User: The target is a DNA-binding helix-turn-helix protein from Coriobacteriia: MKLAIQQMRKKMRISQTEFAERIGVSLRTVGSWERGESVPSAEQIWNCAVVLGCSPNEILCWDDERPHEDSGEHLTSEEREIVGCYRESTFERKKSLMQTARDSADMSKEMAKRSVSATKKLKVI

The starting antibody Fv is: VH: QVQLVQSGAEVKKPGASVKVSCKASGYTFTHHLIHWVRQAPGQGLEWMGYIEPENGYTKYNEKFRGKATMTSDTSASTAYMELSSLRSDDTAVYYCARMNNDTFALDYWGQGTTVTVSS VL: DIVMTQSPSTLSASVGDRVTITCKASQDIYDNLAWYQQKPGKAPKLLISDATILQSGVPSRFSGSGSGTEFTLTISSLQPDDFATYFCQQVWDAPYTFGQGTKLEIK

Predicted complex (target, then binder):
């Protein structure tokens, strides 16, 4: 199993030596992982993801090894506008936008739970 | 300064074996893989395999499995490649080269060892 | 095994010319490609790593480009010292195969 550790490390422009130090493993261990001669533990994959600033799925090549019909680059124009506004916002305004988004999602989930619960009551004989 | 110095040219008869040495200096020998690359006369480069000097692990191109045996001596900072049951088509220049840990490219090469197999 | 195919096999050019050598991989190797220069009777010399990164001490007229399956080595203004054979090598998955080589002949 060949993981994307070397690819992600190169993107970060981190030497093998520096990466080994940050993970807390030997230089040999990093080299062995990158050549596919050994496989990191689940905890080590998690630590690699943290150091490399990427998701564990990117390290595992999850999307590459499991062909999905939709990769999810599917933002509506409205969603793109929201992302753009967020990116242009000051730090304080970004915090406010995030809180509003979280509150909206939470409230919508609660309304969906109430709707499902009411439907179940009507269907119970 | 990183340097790889290989043993001298060899002339052998078919059926014999030969052991080529590659002495490394200017870096920590156990920190880098040593690769072996073959070049037959007038031909291109052919990857043969590598050795990890720290623990003796090897990876062979399947074409050379059973033909080539790669070893190292960490106390002498030297890698070795032995070719067994030599045939005339084993006539080539054999290079050792150091792998760069970050890119996997071969950043330093030995001068090459010519092995000639003739009756 | 990943097959590396170089083109052209032989290239004749004049001093000052811009020269391009192409290397194609039989599968995606991302940026895991190296370029080497070899002069007659000498060991290969690393020019380019990671498809695009010029090695220290290599003249800036050399450059590499490409990713995935198609890669190029470019010499922007050919010099007499550039007469050599050039090899690409994929370093993505063992066996770490080389292209067949491109012999650059200066007119």
């Amino acid at each position: 199993m060949k993981l994307a550790i070397q690819q992600m490390r190169k993107k970060m422009r981190i030497s093998q030596t520096e990466f080994a130090e940050r993970i807390g493993v030997s230089l040999r261990t990093v080299g062995s992982w990158e050549r596919g001669e050994s496989v990191p533990s689940a905890e080590q994959i998690w630590n690699c993801a943290v150091v490399l600033g990427c998701s564990p799925n990117e390290i595992l090549c999850w999307d590459d090894e499991r062909p999905h019909e939709d990769s999810g680059e599917h933002l509506t124009s409205e969603e793109r506008e929201i992302v753009g506004c967020y990116r242009e916002s000051t730090f304080e305004r970004k915090k406010s936008l995030m809180q509003t988004a979280r509150d909206s999602a939470d409230m919508s989930k609660e309304m969906a739970k109430r709707s499902v619960s009411a439907t179940k009551k009507l269907k119970v004989i | 300064q990183v340097q790889l110095v290989q043993s001298g040219a060899e002339v052998k008869k078919p059926g014999a074996s030969v052991k080529v040495s590659c002495k490394a200096s200017g870096y920590t020998f156990t920190h880098h893989l040593i690769h072996w690359v073959r070049q037959a006369p007038g031909q291109g480069l052919e990857w043969m395999g590598y050795i990890e000097p720290e623990n003796g692990y090897t990876k062979y191109n399947e074409k050379f499995r059973g033909k080539a045996t790669m070893t190292s001596d960490t106390s002498a900072s030297t890698a070795y490649m032995e070719l067994s049951s030599l045939r005339s088509d084993d006539t080539a220049v054999y290079y050792c080269a150091r792998m760069n840990n970050d890119t996997f490219a071969l950043d330093y090469w030995g001068q090459g060892t010519t092995v000639t197999v003739s009756s | 095994d990943i097959v590396m195919t170089q083109s052209p096999s032989t290239l004749s050019a004049s001093v000052g010319d811009r020269v391009t050598i192409t290397c194609k991989a039989s599968q995606d190797i991302y940026d895991n490609l190296a370029w080497y220069q070899q002069k007659p009777g000498k060991a290969p010399k690393l020019l380019i790593s990671d498809a695009t990164i010029l090695q220290s001490g290599v003249p800036s007229r050399f450059s590499g480009s490409g990713s995935g399956t198609e890669f190029t080595l470019t010499i922007s203004s050919l010099q007499p010292d550039d007469f050599a054979t050039y090899f690409c090598q994929q370093v993505w998955d063992a066996p770490y195969t080389f292209g067949q080589g491109t012999k650059l002949e200066i007119k």

Where is the site?

Expert: It spans helical residues Gln6, Gln7, Arg9, Lys10, Gln16, Leu27, Arg28, Glu34 and Arg35, and loop residues Lys2, Ser15 and Glu37. Binder residues always carry VH or VL; all others are the target's. Numbering is sequential along each chain. Every structure and outcome here comes from computation, not experiment.

User: VL Trp92 rests against Lys2 and Gln7. How is binding affected by VL Trp92→Tyr?

Expert: Positively, the prediction says, so it is kept. Tyrosine retains the packing and backbone hydrogen bond with Lys2 but leaves Gln7. A smaller ring may fit more comfortably.

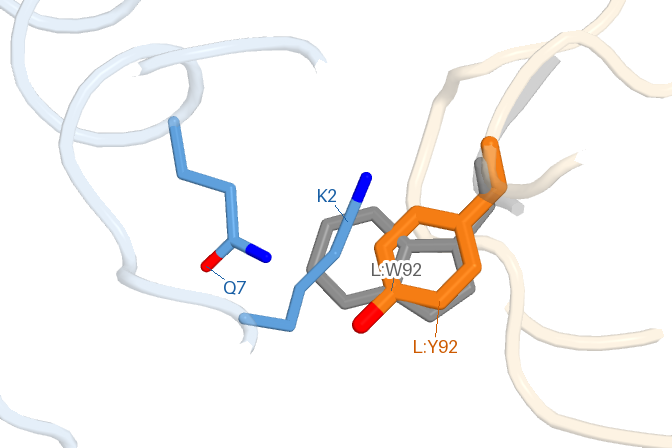
VL Trp92→Tyr near Lys2 and Gln7, with the old side chain gray, the new orange and target residues blue. These views use one predicted model apiece and draw its polar contacts as dashes; the text follows the consensus of the predictions, so the two can differ.

User: VH Tyr57 hydrogen-bonds to Glu37, and VL Tyr30 lies against Gln7. Does VH Tyr57→Val + VL Tyr30→Asn make a better binder?

Expert: Yes, it is predicted to, and both carry forward. Valine makes no lasting contact and asparagine only grazes Gln7, while VH Lys59 now meets Glu37. Neither substitution can be credited alone.

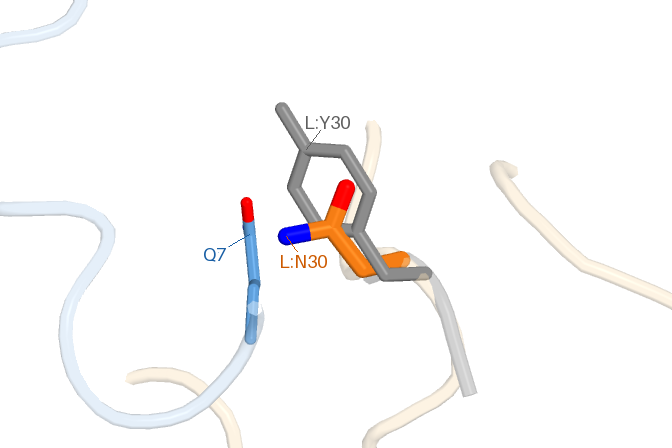
VL Tyr30→Asn near Gln7.

User: VH Asp102 forms a salt bridge with Arg9, touches Ser15 and hydrogen-bonds to Gln16's backbone. Sum up VH Asp102→Gly.

Expert: A steep predicted decline from the best design so far. No reliable pose emerges, suggesting that the carboxylate anchors this loop.

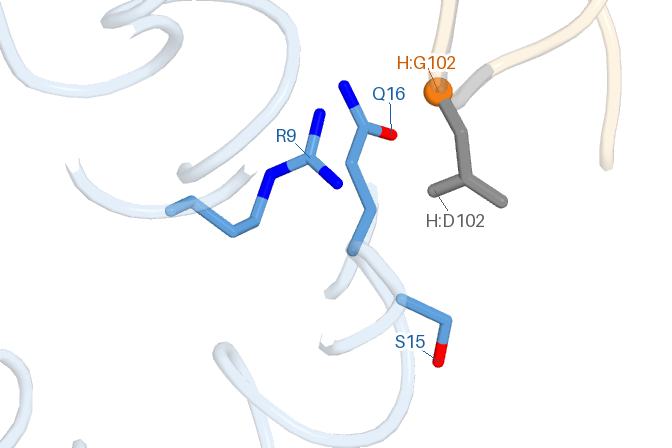
VH Asp102→Gly overlaid on the earlier pose, near Arg9, Ser15 and Gln16.

User: VH Thr103 grazes Gln6, as VL Asn30 does Gln7. Does VH Thr103→Asp + VL Asn30→Tyr disrupt association?

Expert: No, modelled association is about the same, and neither is kept. Aspartate still skims Gln6, and tyrosine regains Gln7. Both could be neutral, or their effects could cancel.

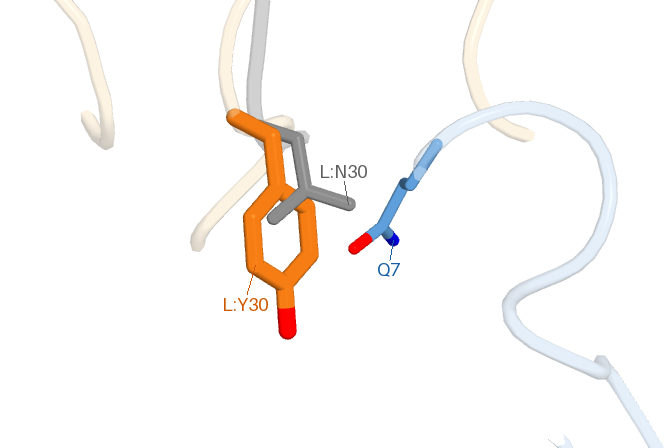
VL Asn30→Tyr near Gln7.

User: VH Phe104 sits against Gln6, Glu34 and Arg35, and VL Asn32 hydrogen-bonds to Lys10. How does VH Phe104→Glu + VL Asn32→Thr affect binding?

Expert: Very negatively, by prediction. Glutamate bonds with Gln6 and Lys10 but approaches Glu34, threonine only brushes Gln6, and VL Asp31 loses its Lys10 salt bridge. Charge repulsion and lost aromatic packing may both contribute.

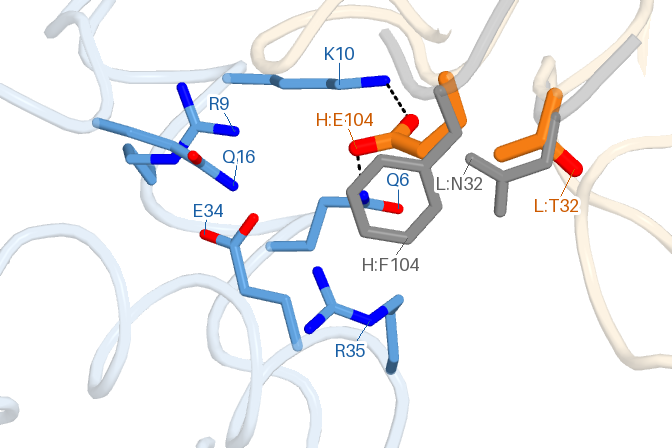
VH Phe104→Glu + VL Asn32→Thr near Gln6, Lys10, Glu34 and Arg35.

User: VH Leu33 leans on Arg35, and VH Asn55 skims Arg28. Does VH Leu33→Tyr + VH Asn55→Asp improve the binder?

Expert: No, it is predicted to be far worse, with no dependable pose. Tyrosine might crowd Arg35, but this trial cannot separate the substitutions.

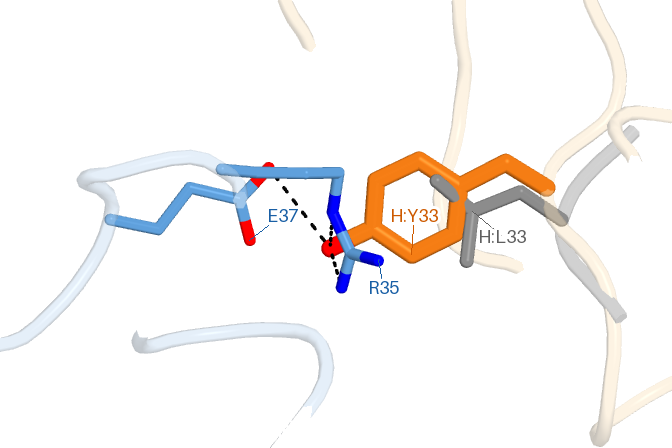
VH Leu33→Tyr near Arg35 and Glu37.

User: VH Asn101 meets Gln16 through packing and a backbone hydrogen bond. Briefly, what follows from VH Asn101→Tyr?

Expert: A large computed decline. The binder's placement becomes uncertain, perhaps because the ring is too bulky beside Gln16.

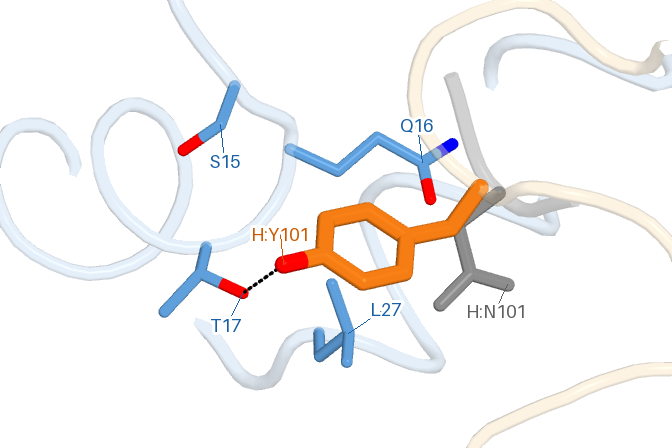
VH Asn101→Tyr near Ser15, Gln16, Thr17 and Leu27.

User: VH Asp102 holds Arg9 and Gln16, while VL Tyr96 hardly reaches Arg35. Does VH Asp102→Tyr + VL Tyr96→Glu disrupt association?

Expert: Yes, severely in the prediction, leaving no trustworthy pose. Losing the aspartate could suffice, given the glycine result, though the glutamate may also hurt.

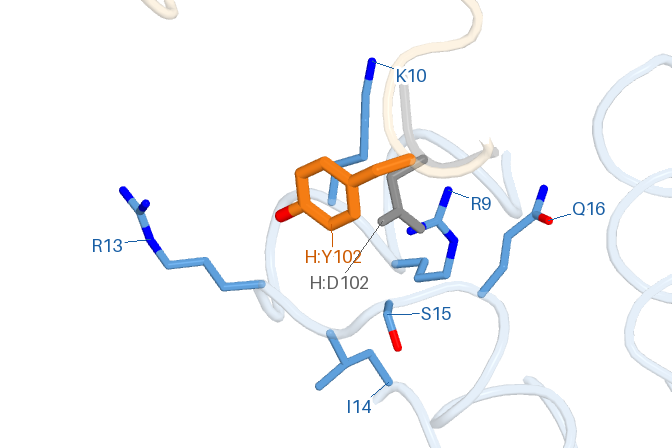
VH Asp102→Tyr overlaid on the earlier pose, near Arg9, Lys10, Ser15 and Gln16.

User: How does VL Tyr96→Leu alone affect binding, given that faint Arg35 contact?

Expert: Very negatively, as modelled. Leucine makes no consistent target contact, and VH Lys59 loses its salt bridge with Glu37. The tyrosine may support neighbouring loops where VH and VL meet.

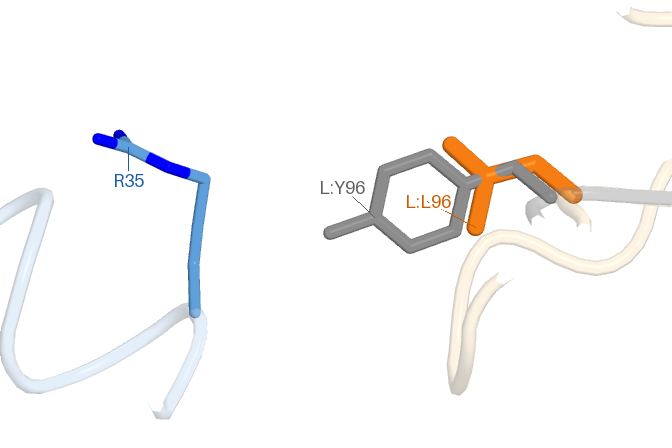
VL Tyr96→Leu near Arg35.

User: VH Gly56 has no stable contact, and VH Thr103 brushes Gln6. Does VH Gly56→Asp + VH Thr103→Asp make a better binder?

Expert: Yes, predicted binding improves, and both join the best design so far. Neither aspartate gains a contact, but the backbone of VH Pro53 now hydrogen-bonds to Arg28. Salt bridges from VH Glu52 to Arg35 and VH Lys59 to Glu37 disappear. Extra negative charge may suit this basic site, though each substitution's share is unknown.

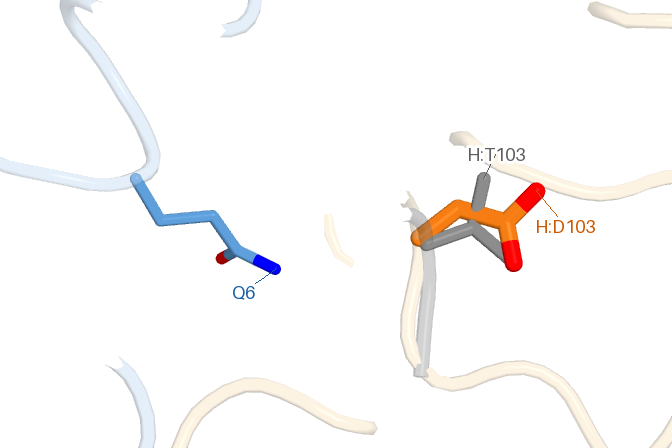
VH Thr103→Asp near Gln6.

User: VH Glu52 now forms a salt bridge with Arg28, beside that VH Pro53 bond. Sum up VH Glu52→Ser + VH Pro53→Ala.

Expert: A predicted decline. Neither new residue holds Arg28, although VH Glu54 settles against it. The lost charge pair is a plausible cause.

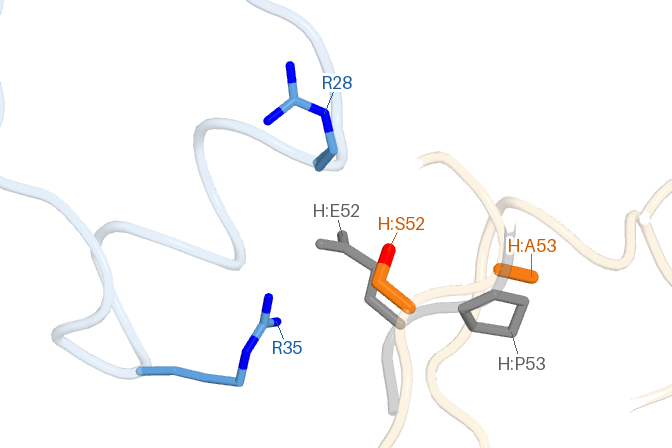
VH Glu52→Ser + VH Pro53→Ala near Arg28 and Arg35.

User: VH Leu33 contacts Arg35, and VL Asn32 bonds to Lys10. Does VH Leu33→Thr + VL Asn32→Met disrupt association?

Expert: Yes, computed association suffers greatly. Threonine still meets Arg35, but methionine trades the Lys10 bond for packing against Gln6. VL Asp50 loses its Lys10 packing, and VH Glu52 and VH Pro53 release Arg28. Disturbing either polar network could explain this.

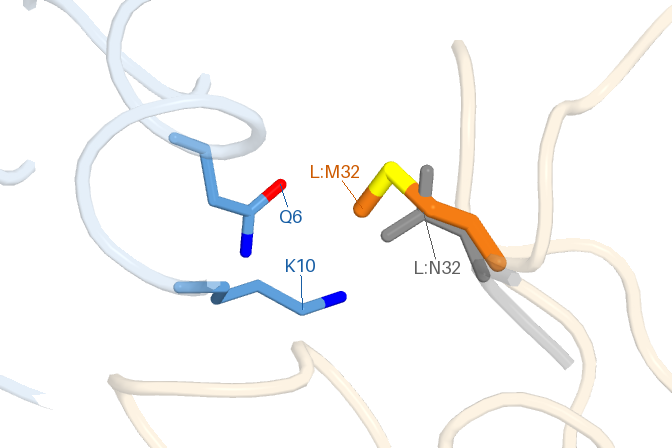
VL Asn32→Met near Gln6 and Lys10.

User: VH Asn101 lies against Gln16. How is binding affected by VH Asn101→His?

Expert: Negatively, in the prediction. Histidine keeps the same contacts, so they don't explain it. As with tyrosine, a ring may fit poorly.

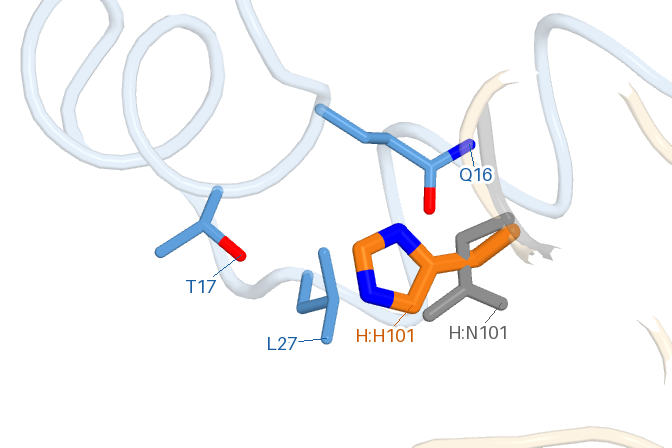
VH Asn101→His near Gln16, Thr17 and Leu27.

User: VH Tyr50 hydrogen-bonds to Arg35 and Glu37, and VH Asp102 pairs with Arg9. Is VH Tyr50→His + VH Asp102→Pro a better binder?

Expert: No, a far worse one is predicted, without a credible pose. Proline lacks both carboxylate and backbone NH, and histidine may fall short of tyrosine's partners. Either could matter.

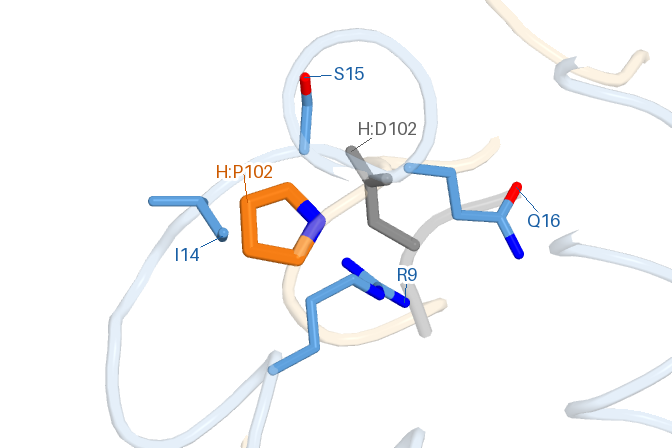
VH Asp102→Pro near Arg9, Ile14, Ser15 and Gln16.

User: VH Pro53 bonds to Arg28 through its backbone. What is the binding consequence of VH Pro53→Ala?

Expert: None to speak of is predicted, so proline stays. Alanine makes the same backbone bond, which points to losing VH Glu52 as the likelier problem in the earlier pair.

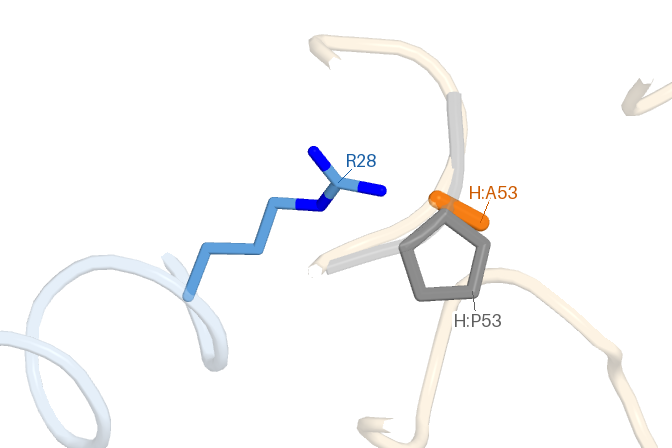
VH Pro53→Ala near Arg28.

User: VL Tyr96 just brushes Arg35. Does VL Tyr96→Trp disrupt association?

Expert: Yes, modelled association weakens. Tryptophan has no persistent target contact, though VH Asp102 gains a backbone bond to Gln6. A larger ring may only partly replace tyrosine's presumed structural support.

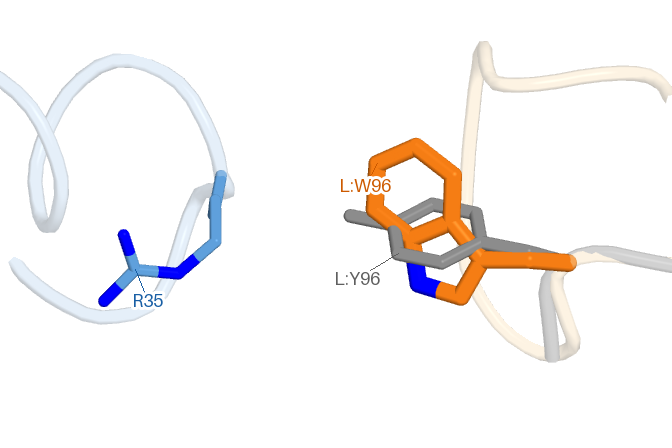
VL Tyr96→Trp near Arg35.

User: VH Asp102 engages Arg9, Ser15 and Gln16. How does VH Asp102→Ser affect binding?

Expert: Very negatively, by prediction, and no convincing pose remains. A neutral hydroxyl apparently cannot replace the carboxylate beside Arg9.

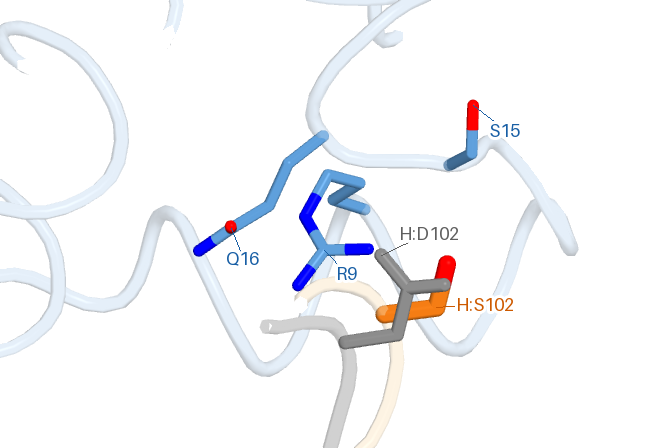
VH Asp102→Ser near Arg9, Ser15 and Gln16.

User: Which design is best overall?

Expert: The predictions favor this one: VH: QVQLVQSGAEVKKPGASVKVSCKASGYTFTHHLIHWVRQAPGQGLEWMGYIEPENDVTKYNEKFRGKATMTSDTSASTAYMELSSLRSDDTAVYYCARMNNDDFALDYWGQGTTVTVSS VL: DIVMTQSPSTLSASVGDRVTITCKASQDINDNLAWYQQKPGKAPKLLISDATILQSGVPSRFSGSGSGTEFTLTISSLQPDDFATYFCQQVYDAPYTFGQGTKLEIK

It carries VH Gly56→Asp + VH Tyr57→Val + VH Thr103→Asp + VL Tyr30→Asn + VL Trp92→Tyr. Its predicted binding is far better than the starting design's, with moderate confidence in the interface.

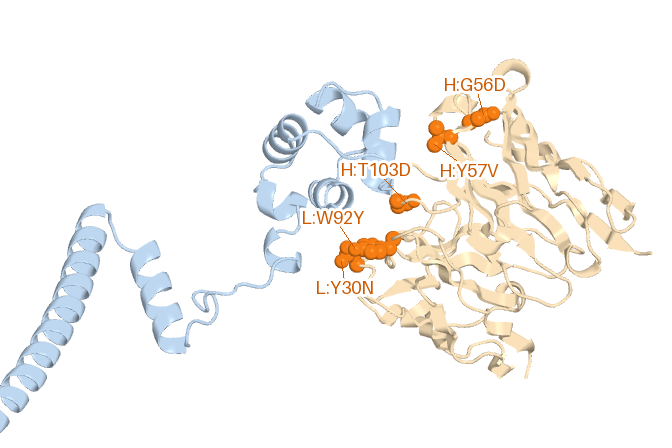
The final complex, with the target pale blue, the binder pale orange and substituted side chains as orange spheres.

User: What does this target want from a binder?

Expert: The predictions favor acidic and polar partners for its basic residues. The clearest is VH Asp102 at Arg9. VH Glu52 and VH Glu54 pair with Arg28, while VL Asp31, VL Asn32 and VL Asp50 surround Lys10.

Around Arg35, they favor keeping hydrophobic VH Leu33 and aromatic VH Tyr50 and VH Phe104, although each is changed only in paired substitutions. Single substitutions support compact VH Asn101 at Gln16, VL Tyr92 at Lys2, and VL Tyr96 despite its scant contact.

They argue against removing the VH Asp102 carboxylate, putting rings at VH 101 or replacing VL Tyr96. Less certainly, they also disfavor placing an acid beside Glu34 or breaking the bonds around Lys10 and Arg28.